# Mutational analysis of a nanobody designed against a TusA-related sulfurtransferase

The starting design is a 126-residue nanobody that sits against a strand and a neighbouring helix of a bacterial TusA-related sulfurtransferase. All structures and effects on binding described here are computed rather than measured, and may be mistaken.

Target sequence: MAVKFEQTGDGAYSLDVRGYSCPHPQMYTKKALEKMAAGDVLTLQFDNPSSGESILAMCESSGNELIDRADGSDGSTWKIQKA

Starting nanobody: QVQLQESGGGLVAAGGSLRLSCAASGNTSSIDEIGWYRQAPGKERELVASIDTIDLLLYADSVKGRFTISRDNAKNTVYLAMASLKPEDTAVYYCAAVVNRDGGKYLTNPGGVDYWGQGTQVTVSS

Residues are numbered sequentially along each chain, not by an antibody scheme. CDR2 runs alongside the target's N-terminal strand, with the backbone of D55, L57 and Y59 hydrogen-bonded to that of target V3, F5 and Q7. Binder L56 lies between this strand and the helix, I54 rests on the helix, and L58 lies over the strands. Framework residues D61 and K64 touch target Q7 and E6, respectively.

On the helix, target K35 forms salt bridges with binder E33 in CDR1 and D52 in CDR2. From CDR3, Y106 contacts target E34 and K35, while T108 hydrogen-bonds to that lysine's backbone. Each round tests a mutation in the nanobody against the reference, meaning the best design so far.

## Round 1: I54V

Predicted affinity is lower with I54V in CDR2, so the starting design remains the reference. Both isoleucine and valine lie against target Y28 and K31 and make a backbone hydrogen bond to Y28. The contacts therefore do not explain the loss, although valine, one carbon smaller, may cover the helix less fully.

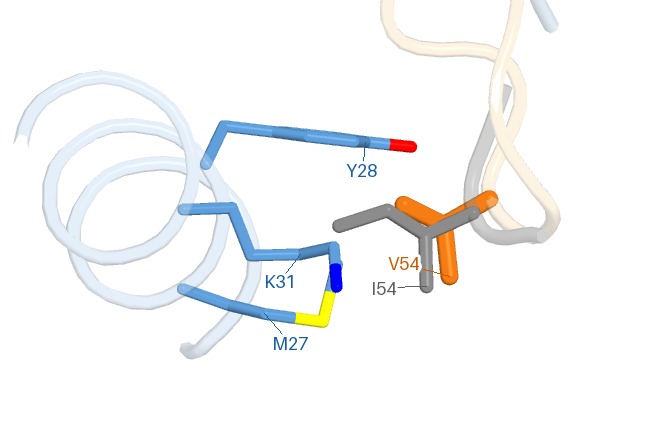
I54V beside target M27, Y28 and K31, with the old side chain in gray, the new one in orange and target residues in blue. Here and below, any dashes link polar atoms that lie close in one sampled model; the text follows the consensus of the predictions, so the two can differ.

## Round 2: L56S

L56S in CDR2 is predicted to be severely damaging. The leucine nestles among target V3 and F5 on the strand and Y28, K31 and A32 on the helix, whereas the serine variant cannot be placed reliably. A small polar side chain probably leaves this largely nonpolar groove unfilled.

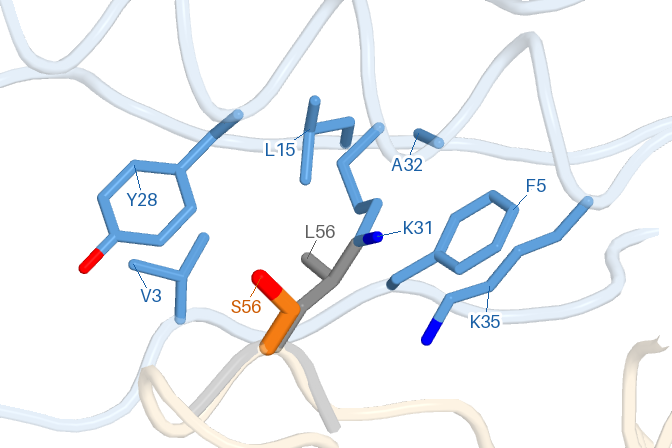
L56S laid onto the earlier design's pose, with target V3, F5, L15, Y28, K31, A32 and K35.

## Round 3: E33W

With E33W in CDR1, the nanobody is much less likely to bind, by the model. The glutamate forms a salt bridge with target K35, and no dependable complex emerges with tryptophan. Loss of the charge pair is a plausible cause, to which the bulk of the indole may add.

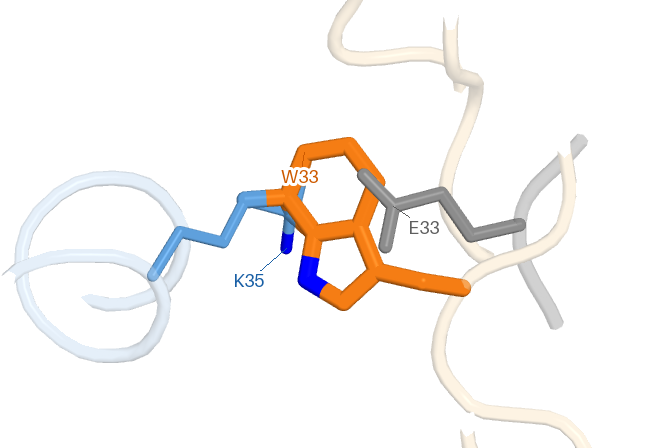
E33W shown with target K35.

## Round 4: E33Y

E33Y is expected to hurt considerably, and E33 is kept. Tyrosine offers a hydroxyl but cannot reproduce the salt bridge to target K35, and the binding mode becomes uncertain. Together the aromatic substitutions suggest a need for negative charge, though they do not separate charge from size.

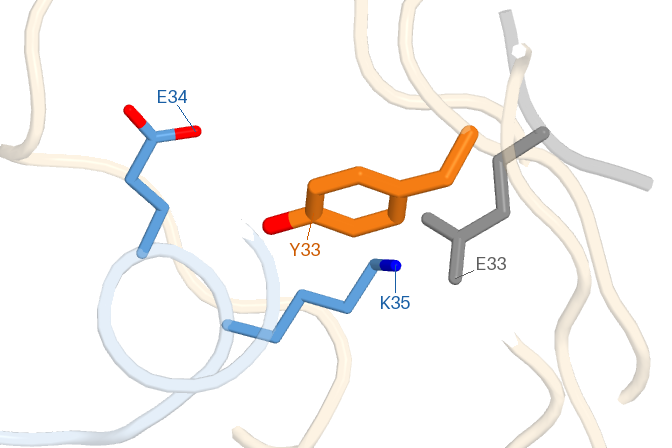
E33Y shown with target E34 and K35.

## Round 5: Y106D

In CDR3, Y106D gives a much lower predicted affinity. The tyrosine hydrogen-bonds to target E34 and lies along E34 and K35, while the aspartate variant has no well-defined placement. The likely cost is the ring, which can cover the aliphatic stems of these charged residues. An acid near target E34 may compound it.

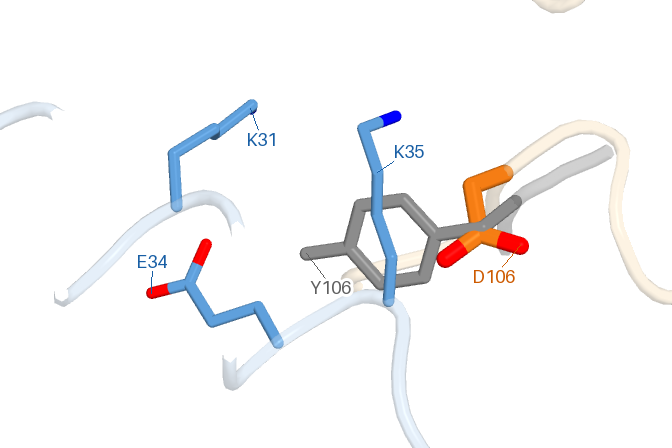
Y106D near target K31, E34 and K35.

## Round 6: L57D

The CDR2 mutation L57D is predicted to be damaging and is not retained. Leucine touches target A2 and V3 while its backbone pairs with V3 and F5; with aspartate, the contacts cannot be assigned with confidence. Aspartate offers little nonpolar surface and is a poor strand former, so it may unsettle even bonds that its side chain does not make.

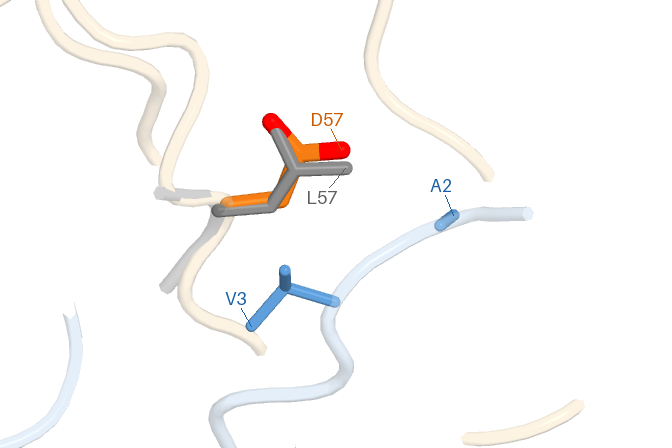
L57D alongside target A2 and V3.

## Round 7: L58I

Predicted affinity falls sharply with L58I in CDR2. Leucine rests on target F5, E6 and Y13, but its isomer yields no convincing arrangement on the target. Since size and hydrophobicity scarcely change, shape is the probable cause: isoleucine branches at the β-carbon, moving bulk toward the backbone.

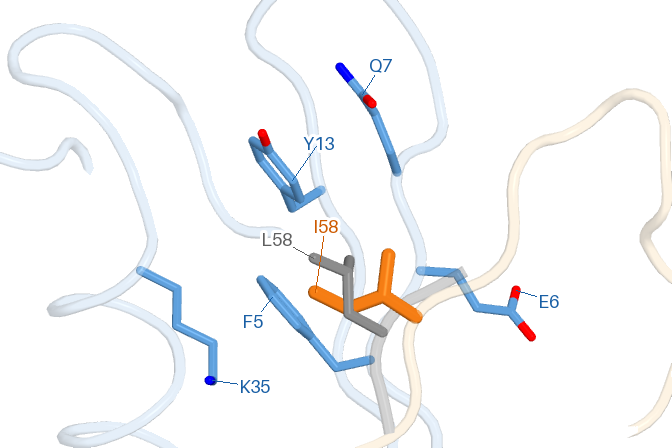
L58I with target F5, E6, Q7, Y13 and K35.

## Round 8: L58V

By the model, L58V makes binding far less likely, and the leucine stays. Its packing against target F5, E6 and Y13 gives way to an unresolved interface. Valine is β-branched like isoleucine and shorter still, supporting the inference that bulk is needed farther from the backbone.

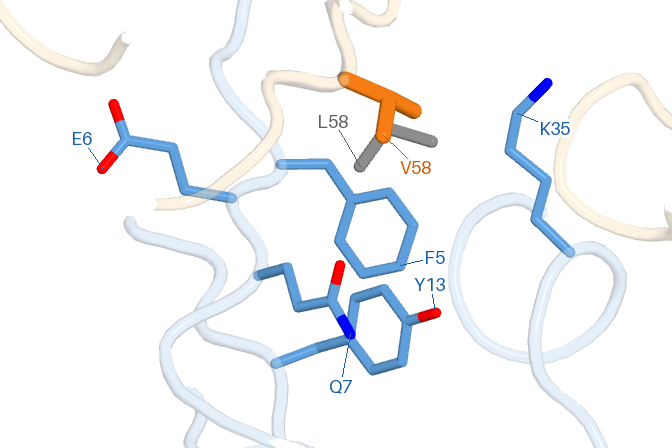
L58V with target F5, E6, Q7, Y13 and K35.

## Round 9: Y106E

Y106E is predicted to be highly damaging. Where tyrosine lies against target E34 and K35, glutamate gives no trustworthy geometry. Its extra length over aspartate brings no rescue, consistent with a need for the tyrosine ring or its hydrogen bond to target E34.

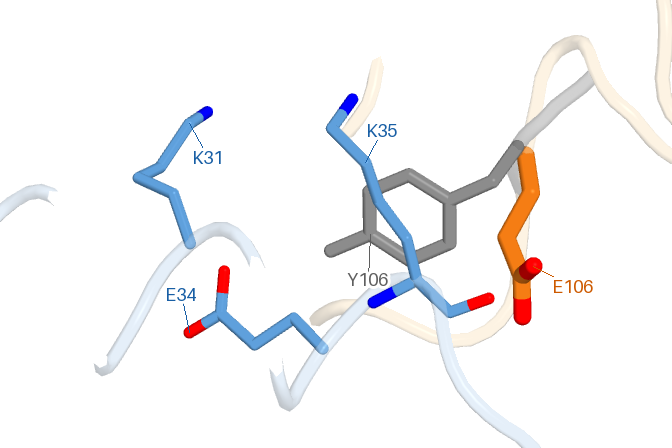
Y106E near target K31, E34 and K35.

## Round 10: G104P

G104P in CDR3 is predicted to be advantageous, and the variant becomes the reference. Neither glycine nor proline makes a lasting contact with the target, so direct interactions do not account for the gain. Proline restricts a backbone that glycine leaves flexible, and may steady the loop carrying binder Y106 and T108.

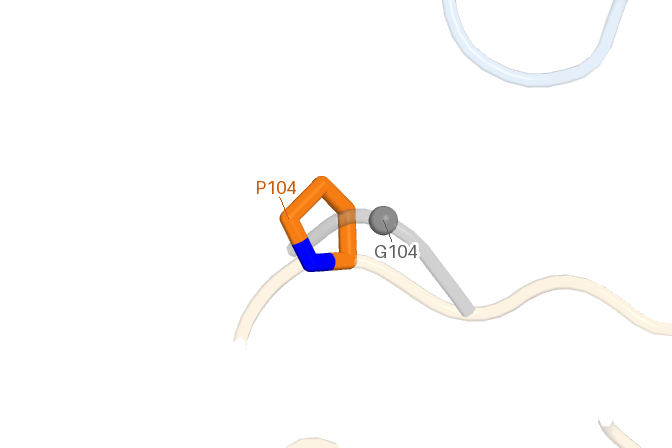
G104P, with no target residue close enough to be drawn.

## Round 11: D55Y

Predicted affinity is higher with D55Y in CDR2, which joins G104P in the reference. The backbone hydrogen bond to target V3 persists, and the tyrosine also leans on target A2, which the aspartate does not. This added packing at the end of the paired strands probably supplies the benefit, although removing the charge could contribute.

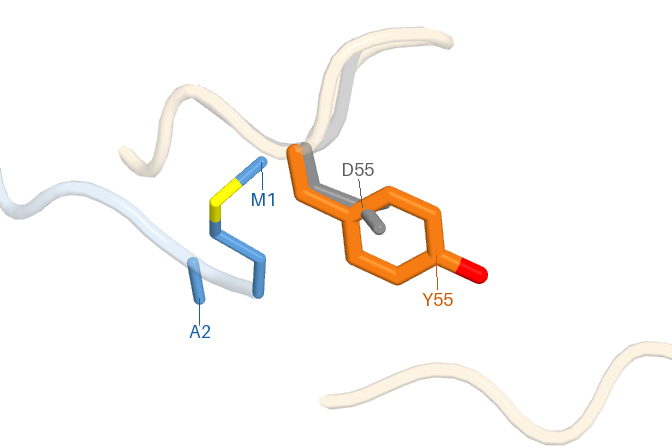
D55Y beside target M1 and A2.

## Round 12: Y106N

Y106N is expected to hurt badly, leaving Y106 in place. The tyrosine's hydrogen bond to target E34 and its packing on E34 and K35 have no clear counterpart, as the variant's position is uncertain. Asparagine is neutral, so repulsion cannot explain every loss at this site. What the aspartate, glutamate and asparagine variants all lack is the ring and its far-reaching hydroxyl.

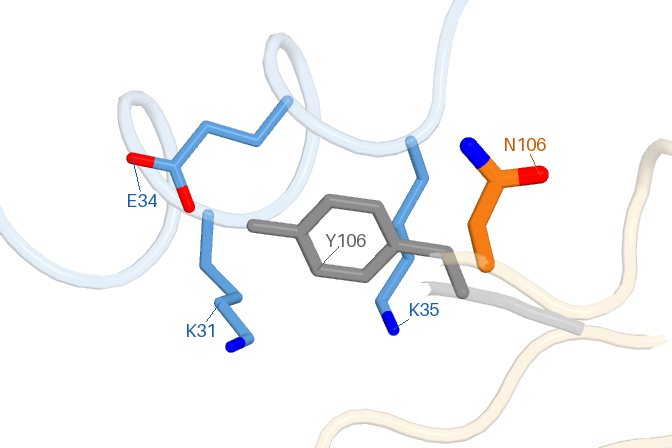
Y106N near target K31, E34 and K35.

## Round 13: N109R

The model rates N109R, in CDR3, as less likely to bind, and the reference is unchanged. Asparagine has no persistent target contact. Arginine reaches the backbone of target E34 and M36 and hydrogen-bonds there, but also brings its positive charge close to target K82. Repulsion, perhaps with the cost of ordering a long side chain, appears to outweigh the new bonds.

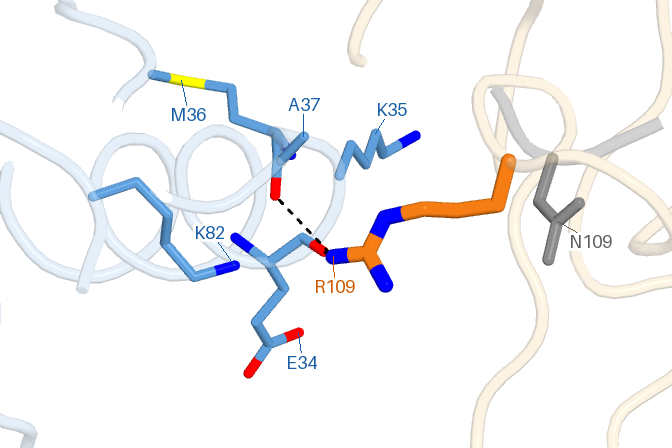
N109R with target E34, K35, M36, A37 and K82.

## Round 14: L56W

L56W lowers predicted affinity greatly, so L56 is retained. In the reference, the leucine fits among target V3, F5, Y28, K31, A32 and K35; with tryptophan, no reliable fit is found. Taken with L56S, this suggests a groove of limited volume, which serine underfills and tryptophan overfills.

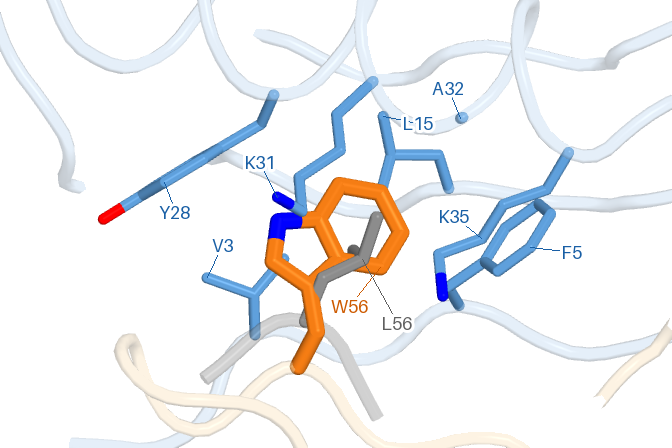
L56W among target V3, F5, L15, Y28, K31, A32 and K35.

## Round 15: Y59Q

Y59Q in CDR2 is expected to hurt and is set aside. Like tyrosine, glutamine pairs with the backbone of target F5 and Q7 and touches E6. The differences lie in the framework, where binder D61 gains a backbone hydrogen bond with target Q7 and binder K64 loses its packing against target E6. The ring may help to organise this end of the interface.

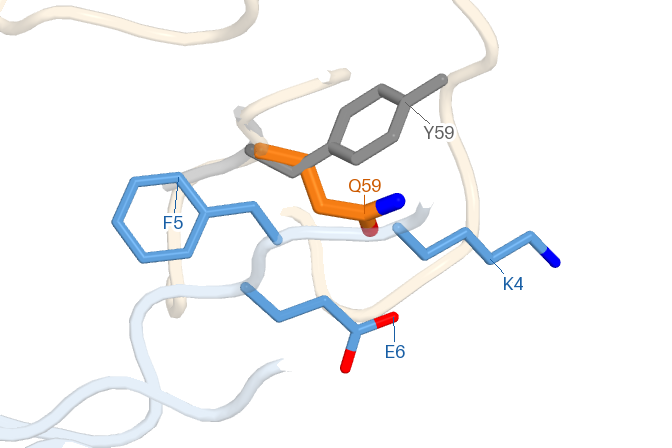
Y59Q alongside target K4, F5 and E6.

## Round 16: L58F

L58F is expected to help, and it is carried forward with G104P and D55Y. In the preceding reference, leucine contacts target F5 and Y13; phenylalanine keeps these and extends to Q7. Its ring plausibly suits the aromatic neighbours. Like leucine, and unlike isoleucine or valine, it is also unbranched at the β-carbon, which fits the shape preference inferred earlier.

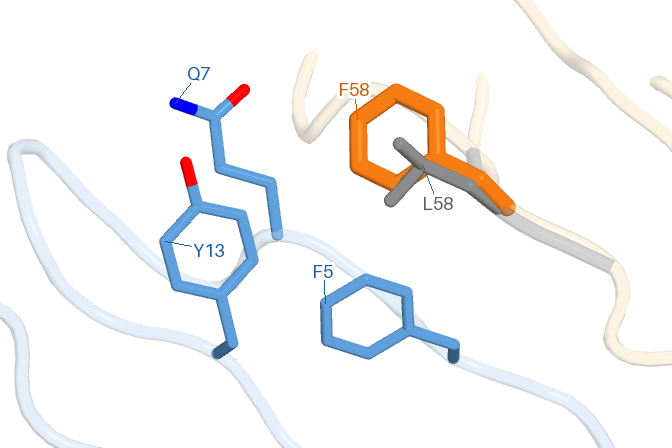
L58F with target F5, Q7 and Y13.

## Round 17: Y59Q

Repeated on the reference containing F58, Y59Q gives a lower predicted affinity. Here the tyrosine lies against target K4 and E6, and glutamine gives up that packing while keeping the backbone pairing with F5 and Q7. Binder K64 also loses its contact with target E6 and its hydrogen bond to the Q7 backbone. Y59 stays, and both backgrounds suggest that it supports binder K64.

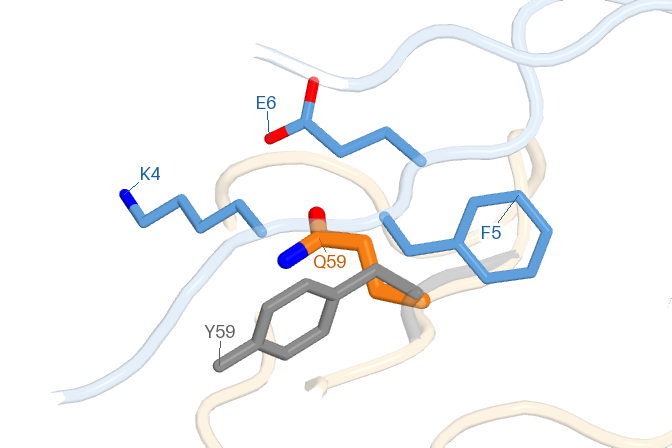
Y59Q shown with target K4, F5 and E6.

## Round 18: G112E

G112E in CDR3 is predicted to be tolerated, with essentially no change, and the reference keeps its glycine. Neither residue engages the target consistently, so the added acid presumably has little to gain or disturb.

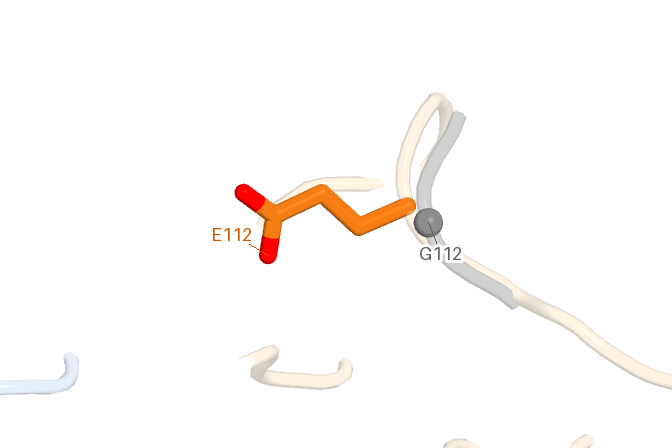
G112E, with no target residue near enough to be shown.

## The resulting design and the target's preferences

The best design is D55Y/L58F/G104P. Its predicted affinity is much higher than that of the starting nanobody, and its interface is modelled with confidence.

Final nanobody: QVQLQESGGGLVAAGGSLRLSCAASGNTSSIDEIGWYRQAPGKERELVASIDTIYLLFYADSVKGRFTISRDNAKNTVYLAMASLKPEDTAVYYCAAVVNRDGPKYLTNPGGVDYWGQGTQVTVSS

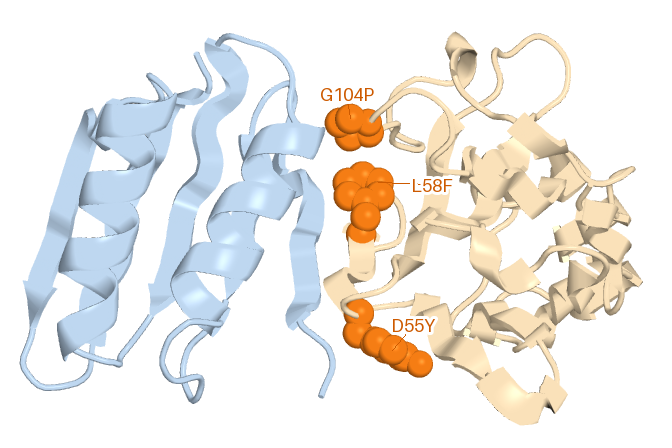
The whole final complex, with the target in pale blue, the binder in pale orange and the side chains changed by D55Y/L58F/G104P as orange spheres.

The predictions favor a binder that pairs its CDR2 backbone with target V3, F5 and Q7 and surrounds that pairing with closely fitting hydrophobic side chains. Binder position 56 calls for a medium-sized residue, leucine, between strand and helix. Position 58 does best with phenylalanine against target F5 and Y13. Isoleucine at 54, leucine at 57 and tyrosines at 55 and 59 complete the binder's packing, with Y59 apparently supporting the framework contacts of K64.

Around target E34 and K35, the predictions favor glutamate at binder position 33 and tyrosine at 106. Binder D52 and T108 also engage the target lysine, although their contributions are untested. Away from the contact surface, proline is preferred to glycine at binder position 104, possibly because it stiffens CDR3.

The binder changes to avoid, by the same predictions, are a small polar or very large residue at 56, β-branching at 58, an acid at 57, aromatic replacements for E33, and loss of the tyrosine at 59 or 106. A positive charge close to target K82 also appears unfavorable, even when it brings new hydrogen bonds.